# Side-chain replacements in an antibody Fv against a dinitrogenase iron-molybdenum cofactor protein

The binder covers a surface of helices, loops and a short stretch of strand, where charged side chains lie among nonpolar ones. This surface belongs to a dinitrogenase iron-molybdenum cofactor protein from Actinomycetaceae. All structures and binding outcomes here are predicted by computation, and none is measured.

Target sequence: MKLAIPVTPDGAVDHRWGRAHNVAVVDIADDDTVSSWDVHEVSWDELHDSGTHGAHHARIVRWLRENAVEAVIVNHCGQGMVNTMQKMGLLIVWDADGDAAVCVDAAVPRIREALQGDVAAG

Starting Fv: VH: EVQLVESGGGVVQPGGSLRLSCVASGFTFSSYDMNWVRQAPGKGLEWVAFVSYNGNHKYYAESVRGRFTISRDDSKNTVFLQMDSLRPEDTAIYYCAKLLFKYEDGTLINYFDHWGQGTLVTVSS VL: QSALTQPASVSGSPGQSITISCTGTTSGILRRVPYSWYQQHPGKAPKAIIFDDSKRPSGISNRFSGSKFGNTASLTISGLQAEDEADYYCAATYRKGRHLFGGGTKVTVL

Modelled complex:
Amino acid sequence: MKLAIPVTPDGAVDHRWGRAHNVAVVDIADDDTVSSWDVHEVSWDELHDSGTHGAHHARIVRWLRENAVEAVIVNHCGQGMVNTMQKMGLLIVWDADGDAAVCVDAAVPRIREALQGDVAAG
Amino acid sequence: EVQLVESGGGVVQPGGSLRLSCVASGFTFSSYDMNWVRQAPGKGLEWVAFVSYNGNHKYYAESVRGRFTISRDDSKNTVFLQMDSLRPEDTAIYYCAKLLFKYEDGTLINYFDHWGQGTLVTVSS
Amino acid sequence: QSALTQPASVSGSPGQSITISCTGTTSGILRRVPYSWYQQHPGKAPKAIIFDDSKRPSGISNRFSGSKFGNTASLTISGLQAEDEADYYCAATYRKGRHLFGGGTKVTVL
Repeated sequence: MKLAIPVTPDGAVDHRWGRAHNVAVVDIADDDTVSSWDVHEVSWDELHDSGTHGAHHARIVRWLRENAVEAVIVNHCGQGMVNTMQKMGLLIVWDADGDAAVCVDAAVPRIREALQGDVAAG
Repeated sequence: EVQLVESGGGVVQPGGSLRLSCVASGFTFSSYDMNWVRQAPGKGLEWVAFVSYNGNHKYYAESVRGRFTISRDDSKNTVFLQMDSLRPEDTAIYYCAKLLFKYEDGTLINYFDHWGQGTLVTVSS
Repeated sequence: QSALTQPASVSGSPGQSITISCTGTTSGILRRVPYSWYQQHPGKAPKAIIFDDSKRPSGISNRFSGSKFGNTASLTISGLQAEDEADYYCAATYRKGRHLFGGGTKVTVL
């Protein structure tokens, strides 16, 4: 499964989602280990100010879909993006702070449990 | 006029294989995710498989995982479904469906806007 | 064993309004994702009539309306006509491009 987490250059959680400069796409193997950690220079901090809020939200939606993201780990997030990500069926893990790798490791069991609730229809 | 034309259906014994094709026209094929949806005789719709517009992501229903393979060839405007190890419960009309996915001003557009007429697959001894 | 439960059949007389329910039986994700509705006449392919819970594709009559409250989506057909006699499927989209279909509802015009 793939998770997205905004990161600072020193590997901490960036508290901003919509204005993050770097976002890591983290691939979690079936045994709950991190199999890849790919930092994307999305430059949302710069792009946020170059157009409308609607155009910026569409940019984030496209990026999430193209990277097959299933969950987002954030400190906080604006309500418009919360509503949109929930409509995409994404899970949001709140209040992440400090070391990003530690936050991912702590979140994985909770994400797995929540996603397992969806499989029964299948 | 968007058109989706399925072919490759037929009668096959259990354990056999078939390859379905869906030829698309009337839209920029490489811009859209494509899907297979099936309907057993007298039953409801069941989503089967998904391939993303760029081919990078492929997803399957649990009932077909490991037996079916979706693929696309953008040079031929065609999506394929390779079906191996067929079972009697795979008997259905198989529809090709175009996914319209787009975000506009708080609206998430995400539905099958065009369907083919389907091709019948019968798995029986 | 669909995660989306629909009544097997609904009937009405010409000119009346009918409502078809679609209830999710699991997770908070199904409460938050948008629902769509498909109409299927016998021997025909399905056709989308509602998306994003309540919106109509171009060319769909305003006699079809959709709503969602909690984990229940609803399709209402007003001014019921003979050509509305068909099967109707709700669908929800969730992760990995999957679409979950309800079991379908046969609408009969009396």

Binder residues carry HC (heavy chain) or LC (light chain), and residues without a prefix are the target's. Numbering is sequential along each chain.

At the start, HC D33 forms a salt bridge with R65, while HC F101, HC Y103 and HC L108 extend CDR-H3 across the helices. The light chain reaches E70, Q86, K87 and D118. Each trial modifies the best design so far, called the reference, and is compared with it.

## 1. HC D33→G

HC D33, in CDR-H1, pairs with target R65. The replacement leaves the predicted hold on the target far looser than that of the reference. The variant cannot be placed reliably, so its contacts are unknown. Loss of the charge pair is a likely cause, although glycine may also loosen the loop.

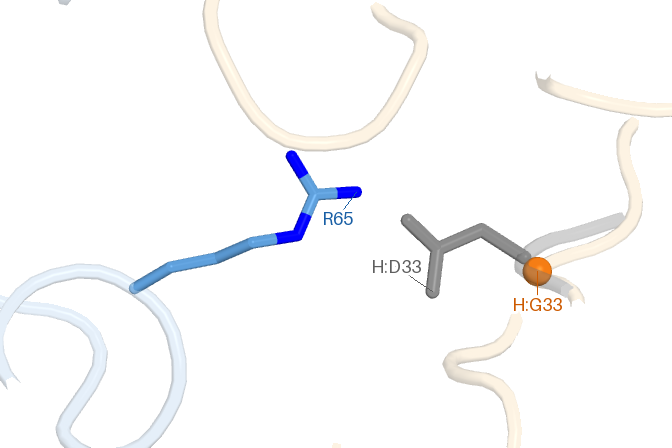
HC D33→G is overlaid on the reference pose near target R65, with the old side chain gray, the new residue orange and the target blue. The close-ups each come from a single predicted structure, whose polar contacts are dashed; the text counts only contacts that most of the models share.

## 2. LC I29→F

LC I29, in CDR-L1, rests against target G89, L91 and D118. After the replacement, the binder is expected to roughly match the reference in affinity. Phenylalanine retains only the G89 contact, so the larger ring appears to offer no advantage, and isoleucine stays.

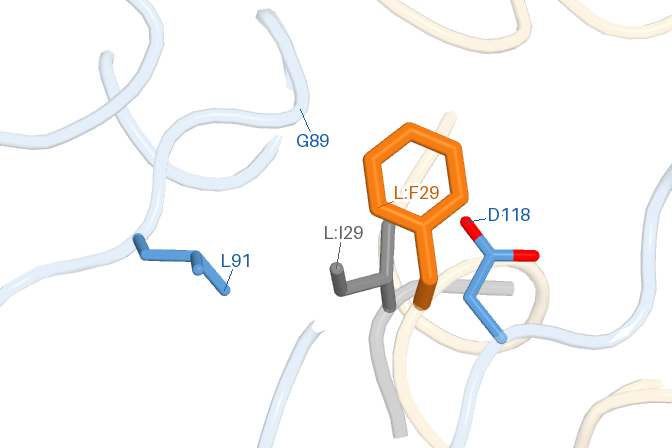
LC I29→F is shown with target G89, L91 and D118.

## 3. LC R32→L + LC V33→N

In CDR-L1, LC R32 lies against target Q86, and LC V33 grazes Q86, K87 and G89. In the model, the change seems to hurt. Both new residues make only glancing contacts, LC R95 stops packing against E70, and the hydrogen bond of HC Y103 moves from T84 to H57. Poorer light-chain packing may be responsible, but neither replacement is isolated.

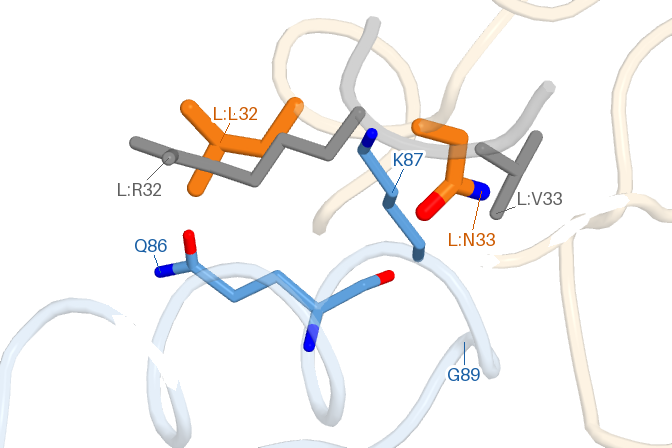
LC R32→L + LC V33→N appears beside target Q86, K87 and G89.

## 4. HC D33→M + LC R32→A

This pair alters the salt bridge to target R65 and the contact with Q86. It hurts predicted binding severely, and no dependable complex emerges. Methionine has bulk but no charge, so the result, like that for glycine, suggests that R65 needs an acidic partner. A contribution from the alanine cannot be excluded.

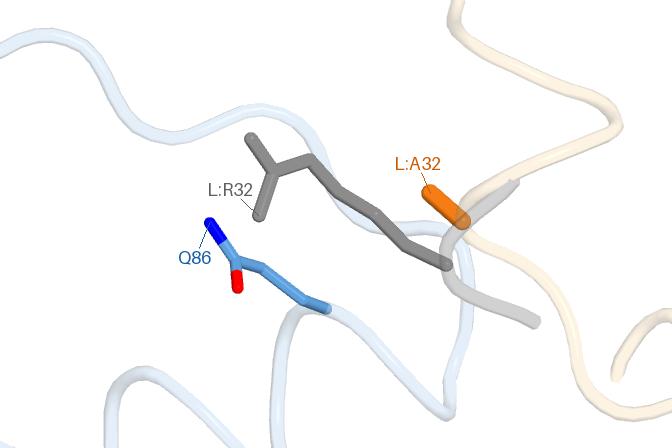
LC R32→A is overlaid on the reference pose beside target Q86.

## 5. HC Y59→M + HC L108→F

HC Y59, in CDR-H2, brushes target A68, while HC L108, in CDR-H3, sits on K87 and M88. The pair probably impairs binding, according to the prediction. Phenylalanine keeps both of the leucine's partners, but methionine has no lasting contact. HC Y53 gains packing against E66, and LC R95 loses it against E70. These shifts do not reveal which replacement is costly.

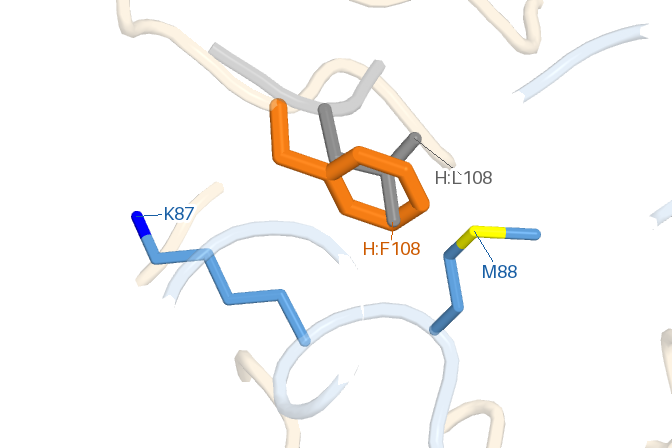
HC L108→F is shown with target K87 and M88.

## 6. HC F50→L + HC Y103→R + LC R32→L

HC F50, in CDR-H2, lightly touches target R65, and LC R32 meets Q86. HC Y103 lies across H57, A58, V61 and T84, with a hydrogen bond to T84. Together the replacements leave the modelled grip much looser, with no trustworthy binding position. Putting a charge where an aromatic ring fits against the helices is a plausible cause, though the other replacements may contribute.

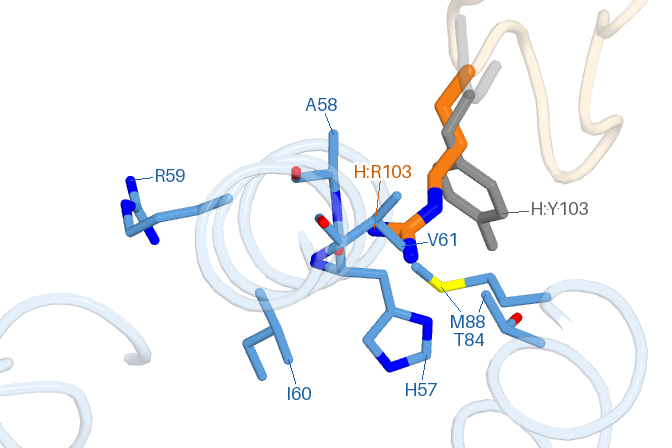
HC Y103→R is overlaid on the reference pose among target residues including H57, A58, V61 and T84.

## 7. HC F101→I + LC P34→E

HC F101, in CDR-H3, covers target V61 and R65, and LC P34, in CDR-L1, leans on K87. After these replacements, the binder shows a large loss in computed affinity, and its placement is uncertain. Isoleucine may fail to reproduce the ring's broad contact, or removing proline may reshape CDR-L1. The starting design remains the reference.

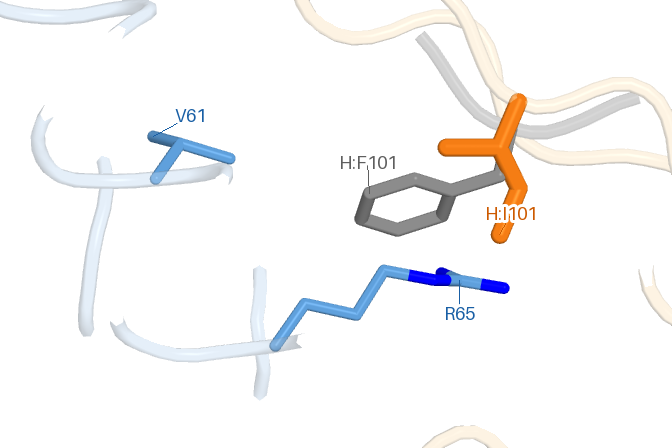
HC F101→I is overlaid on the reference pose with target V61 and R65.

## 8. LC G28→E

LC G28, in CDR-L1, has no consistent contact with the target. The change seems to help predicted binding, and this variant becomes the reference. Glutamate also lacks a steady partner, while HC Y103 switches its hydrogen bond from T84 to H57. That switch also occurs in trial 3, so the contacts do not explain the gain. Replacing a flexible glycine may steady the loop.

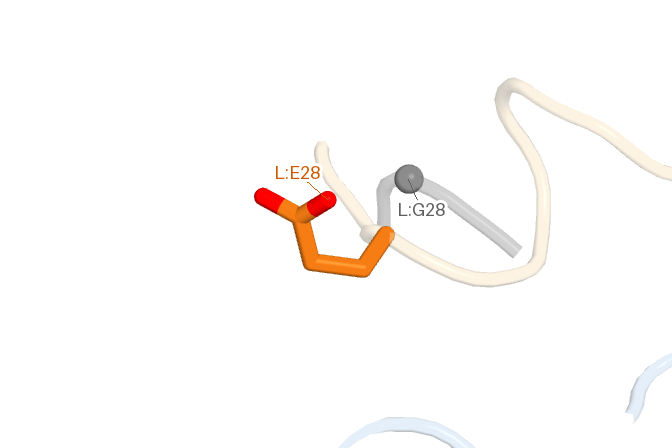
LC G28→E is shown with no target residue near enough to draw.

## 9. HC D33→Y + LC R95→S + LC K96→D

Here the replacements alter two salt bridges, HC D33 to target R65 and LC R95, in CDR-L3, to E70. LC K96 has no stable contact in this reference. The combination greatly hurts predicted binding and yields no reliable complex. Losing both bridges while adding an acid near E70 is a likely explanation, although the effects cannot be separated.

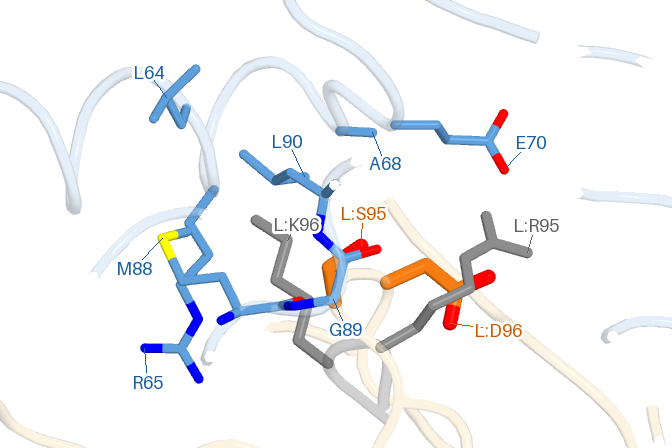
LC R95→S + LC K96→D is overlaid on the reference pose near target residues including A68, E70, G89 and L90.

## 10. HC F112→L + LC E28→G + LC R32→V

Neither HC F112, in CDR-H3, nor LC E28 contacts the target steadily, whereas LC R32 rests on Q86. By prediction, the set probably impairs binding by a wide margin. Valine still meets Q86, glycine grazes D118 and leucine finds no regular partner. LC S27 loses its hydrogen bond to D118, which now pairs with LC R95, and LC I29 shifts from L91 to G89. Undoing trial 8 plausibly accounts for part of the loss, and the leucine could disturb packing within the Fv.

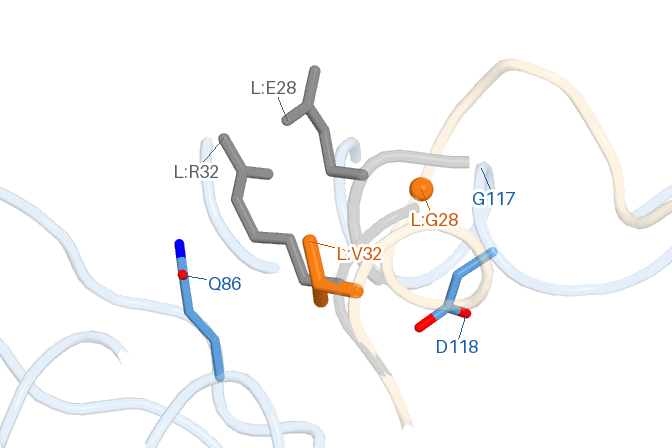
LC E28→G + LC R32→V is shown with target Q86, G117 and D118.

## 11. LC Y35→R + LC K96→L

LC Y35, in CDR-L1, and LC K96, in CDR-L3, both lack persistent target contacts. Replacing them leaves the predicted hold tighter, and both replacements enter the reference. Leucine packs against A68, E70 and L90, a partly nonpolar patch that appears to suit it. Arginine lies along K87 despite their like charges. Elsewhere, LC R98 gains a salt bridge to E70, HC Y53 meets R65 and HC F101 reaches M88.

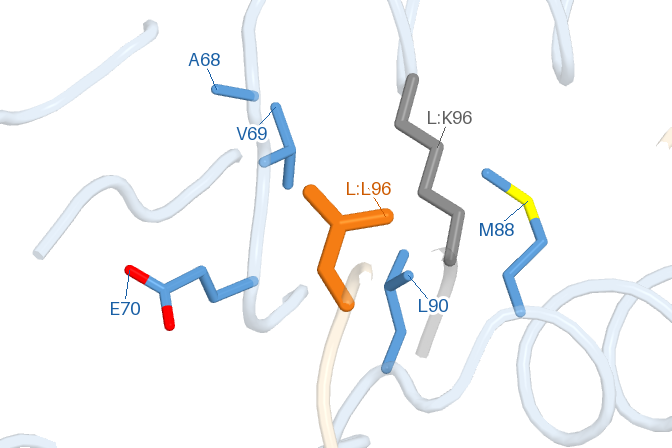
LC K96→L is shown near target A68, E70 and L90, with the earlier binder overlaid on the new pose.

## 12. LC R35→S

LC R35 rests against target K87, bringing two positive charges close. After the replacement, the binder is expected to lose affinity relative to the reference. Serine has no lasting contact, and CDR-L1 rearranges: LC T26 and LC S27 engage G117, and LC R32 takes over L91 from LC I29. Arginine is retained, its packing apparently outweighing any repulsion, perhaps because LC D52 offsets the charge of K87.

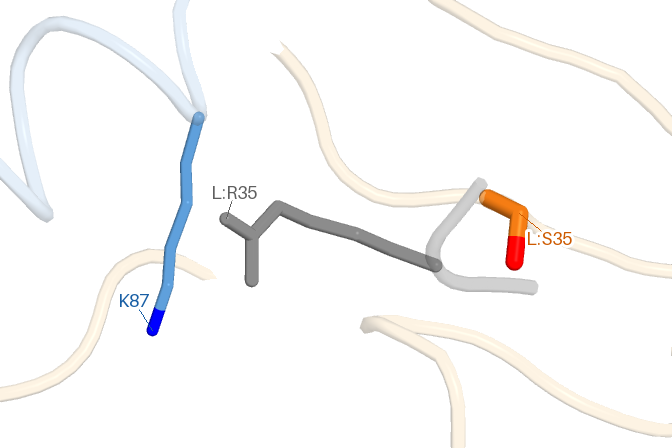
LC R35→S appears beside target K87.

## 13. LC R32→S

In the current reference, LC R32 packs against target D118 and forms a salt bridge with it. The change seems to do essentially nothing to computed binding and is not kept. Serine makes no steady contact, which suggests that this bridge is dispensable, possibly because water competes well for both charges.

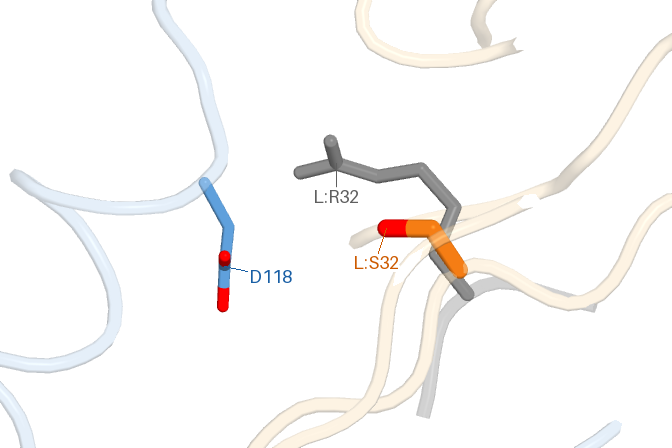
LC R32→S is shown with target D118.

## 14. HC N110→R + LC R98→W

This trial concerns HC N110, in CDR-H3, which hydrogen-bonds to the backbone of target K87, and LC R98, in CDR-L3, which pairs with E70. Predicted binding is about unchanged, so the reference stands. Arginine bonds to the backbones of K87 and M88 and packs against M88, while tryptophan moves to A120. Other light-chain contacts form, but HC F101 loses M88, so gains and losses may cancel.

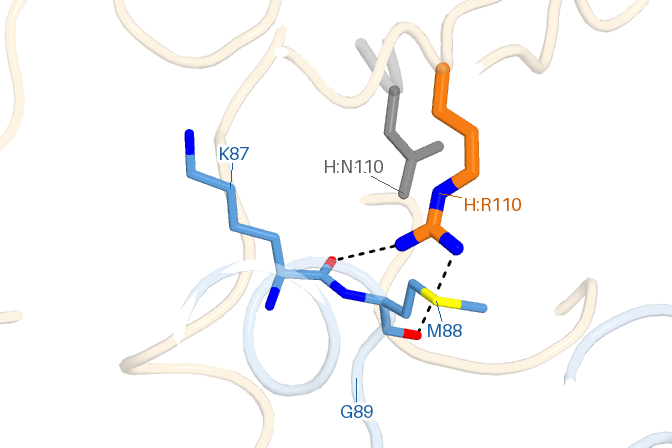
HC N110→R is shown with target K87, M88 and G89.

## 15. LC R31→S + LC R32→V + LC T93→V

In CDR-L1, LC R31 lies against target Q86 and LC R32 pairs with D118. LC T93, in CDR-L3, skims K87, M88 and G89. The set probably improves binding, as modelled, and is carried forward. Serine keeps the Q86 contact, both valines touch the target only lightly, and LC L96 gains a backbone-to-backbone hydrogen bond with G89. Shedding two long, charged side chains may let the loops settle closer, but no single replacement can be credited.

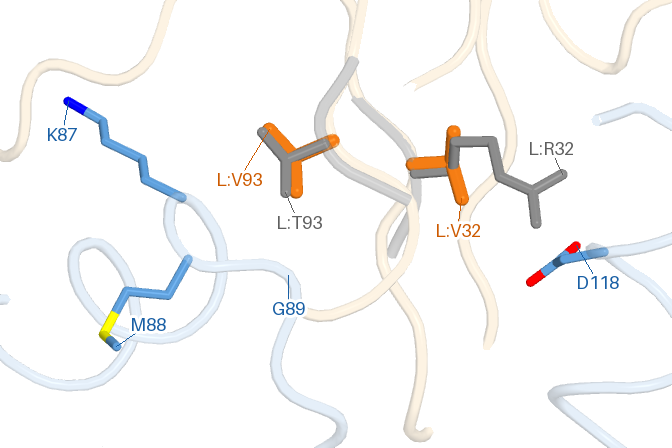
LC R32→V + LC T93→V is shown with target K87, M88, G89 and D118.

## The resulting design and the target's preferences

The best design is that of trial 15, with predicted binding far better than at the start. It carries LC G28→E + LC R31→S + LC R32→V + LC Y35→R + LC T93→V + LC K96→L, and its heavy chain is unchanged.

Final Fv: VH: EVQLVESGGGVVQPGGSLRLSCVASGFTFSSYDMNWVRQAPGKGLEWVAFVSYNGNHKYYAESVRGRFTISRDDSKNTVFLQMDSLRPEDTAIYYCAKLLFKYEDGTLINYFDHWGQGTLVTVSS VL: QSALTQPASVSGSPGQSITISCTGTTSEILSVVPRSWYQQHPGKAPKAIIFDDSKRPSGISNRFSGSKFGNTASLTISGLQAEDEADYYCAAVYRLGRHLFGGGTKVTVL

Its interface is modelled with confidence. LC E28 now pairs with target R110, and LC L30 contacts L91, A114 and D118. LC I29 nestles between the strand at L91 to V93 and the helix at R110 to A114, with a backbone hydrogen bond to I92.

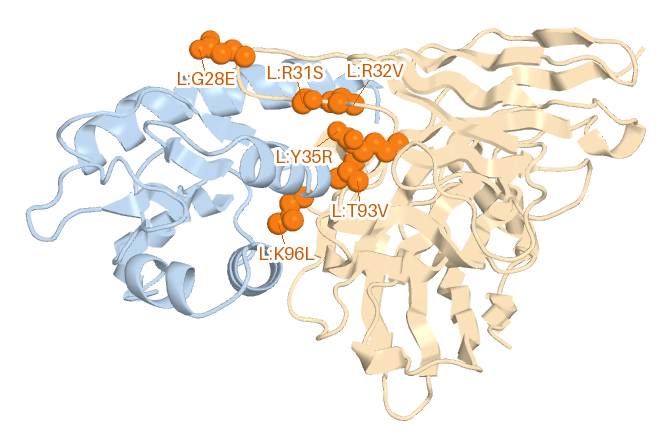
The final complex has the target in pale blue and the binder in pale orange, with side chains that differ from the start as orange spheres.

On the heavy chain, the predictions favor an acid at HC 33 facing target R65, aromatic rings at HC 101 and HC 103 against the helices, and leucine at HC 108. Only the acid is tested alone.

On the light chain, single replacements support glutamate at LC 28 and arginine at LC 35. Contacts and combined replacements point to nonpolar side chains at LC 29 and LC 96, arginine at LC 95 opposite E70, and an acid at LC 52 opposite K87. LC 32 can accept a small, uncharged residue.

The predictions argue against removing the partner of R65, disturbing the CDR-H3 rings, or trimming LC R35 merely because it lies near a like charge. Larger aromatic residues at LC 29 or LC 98 bring no evident benefit in the variants tried.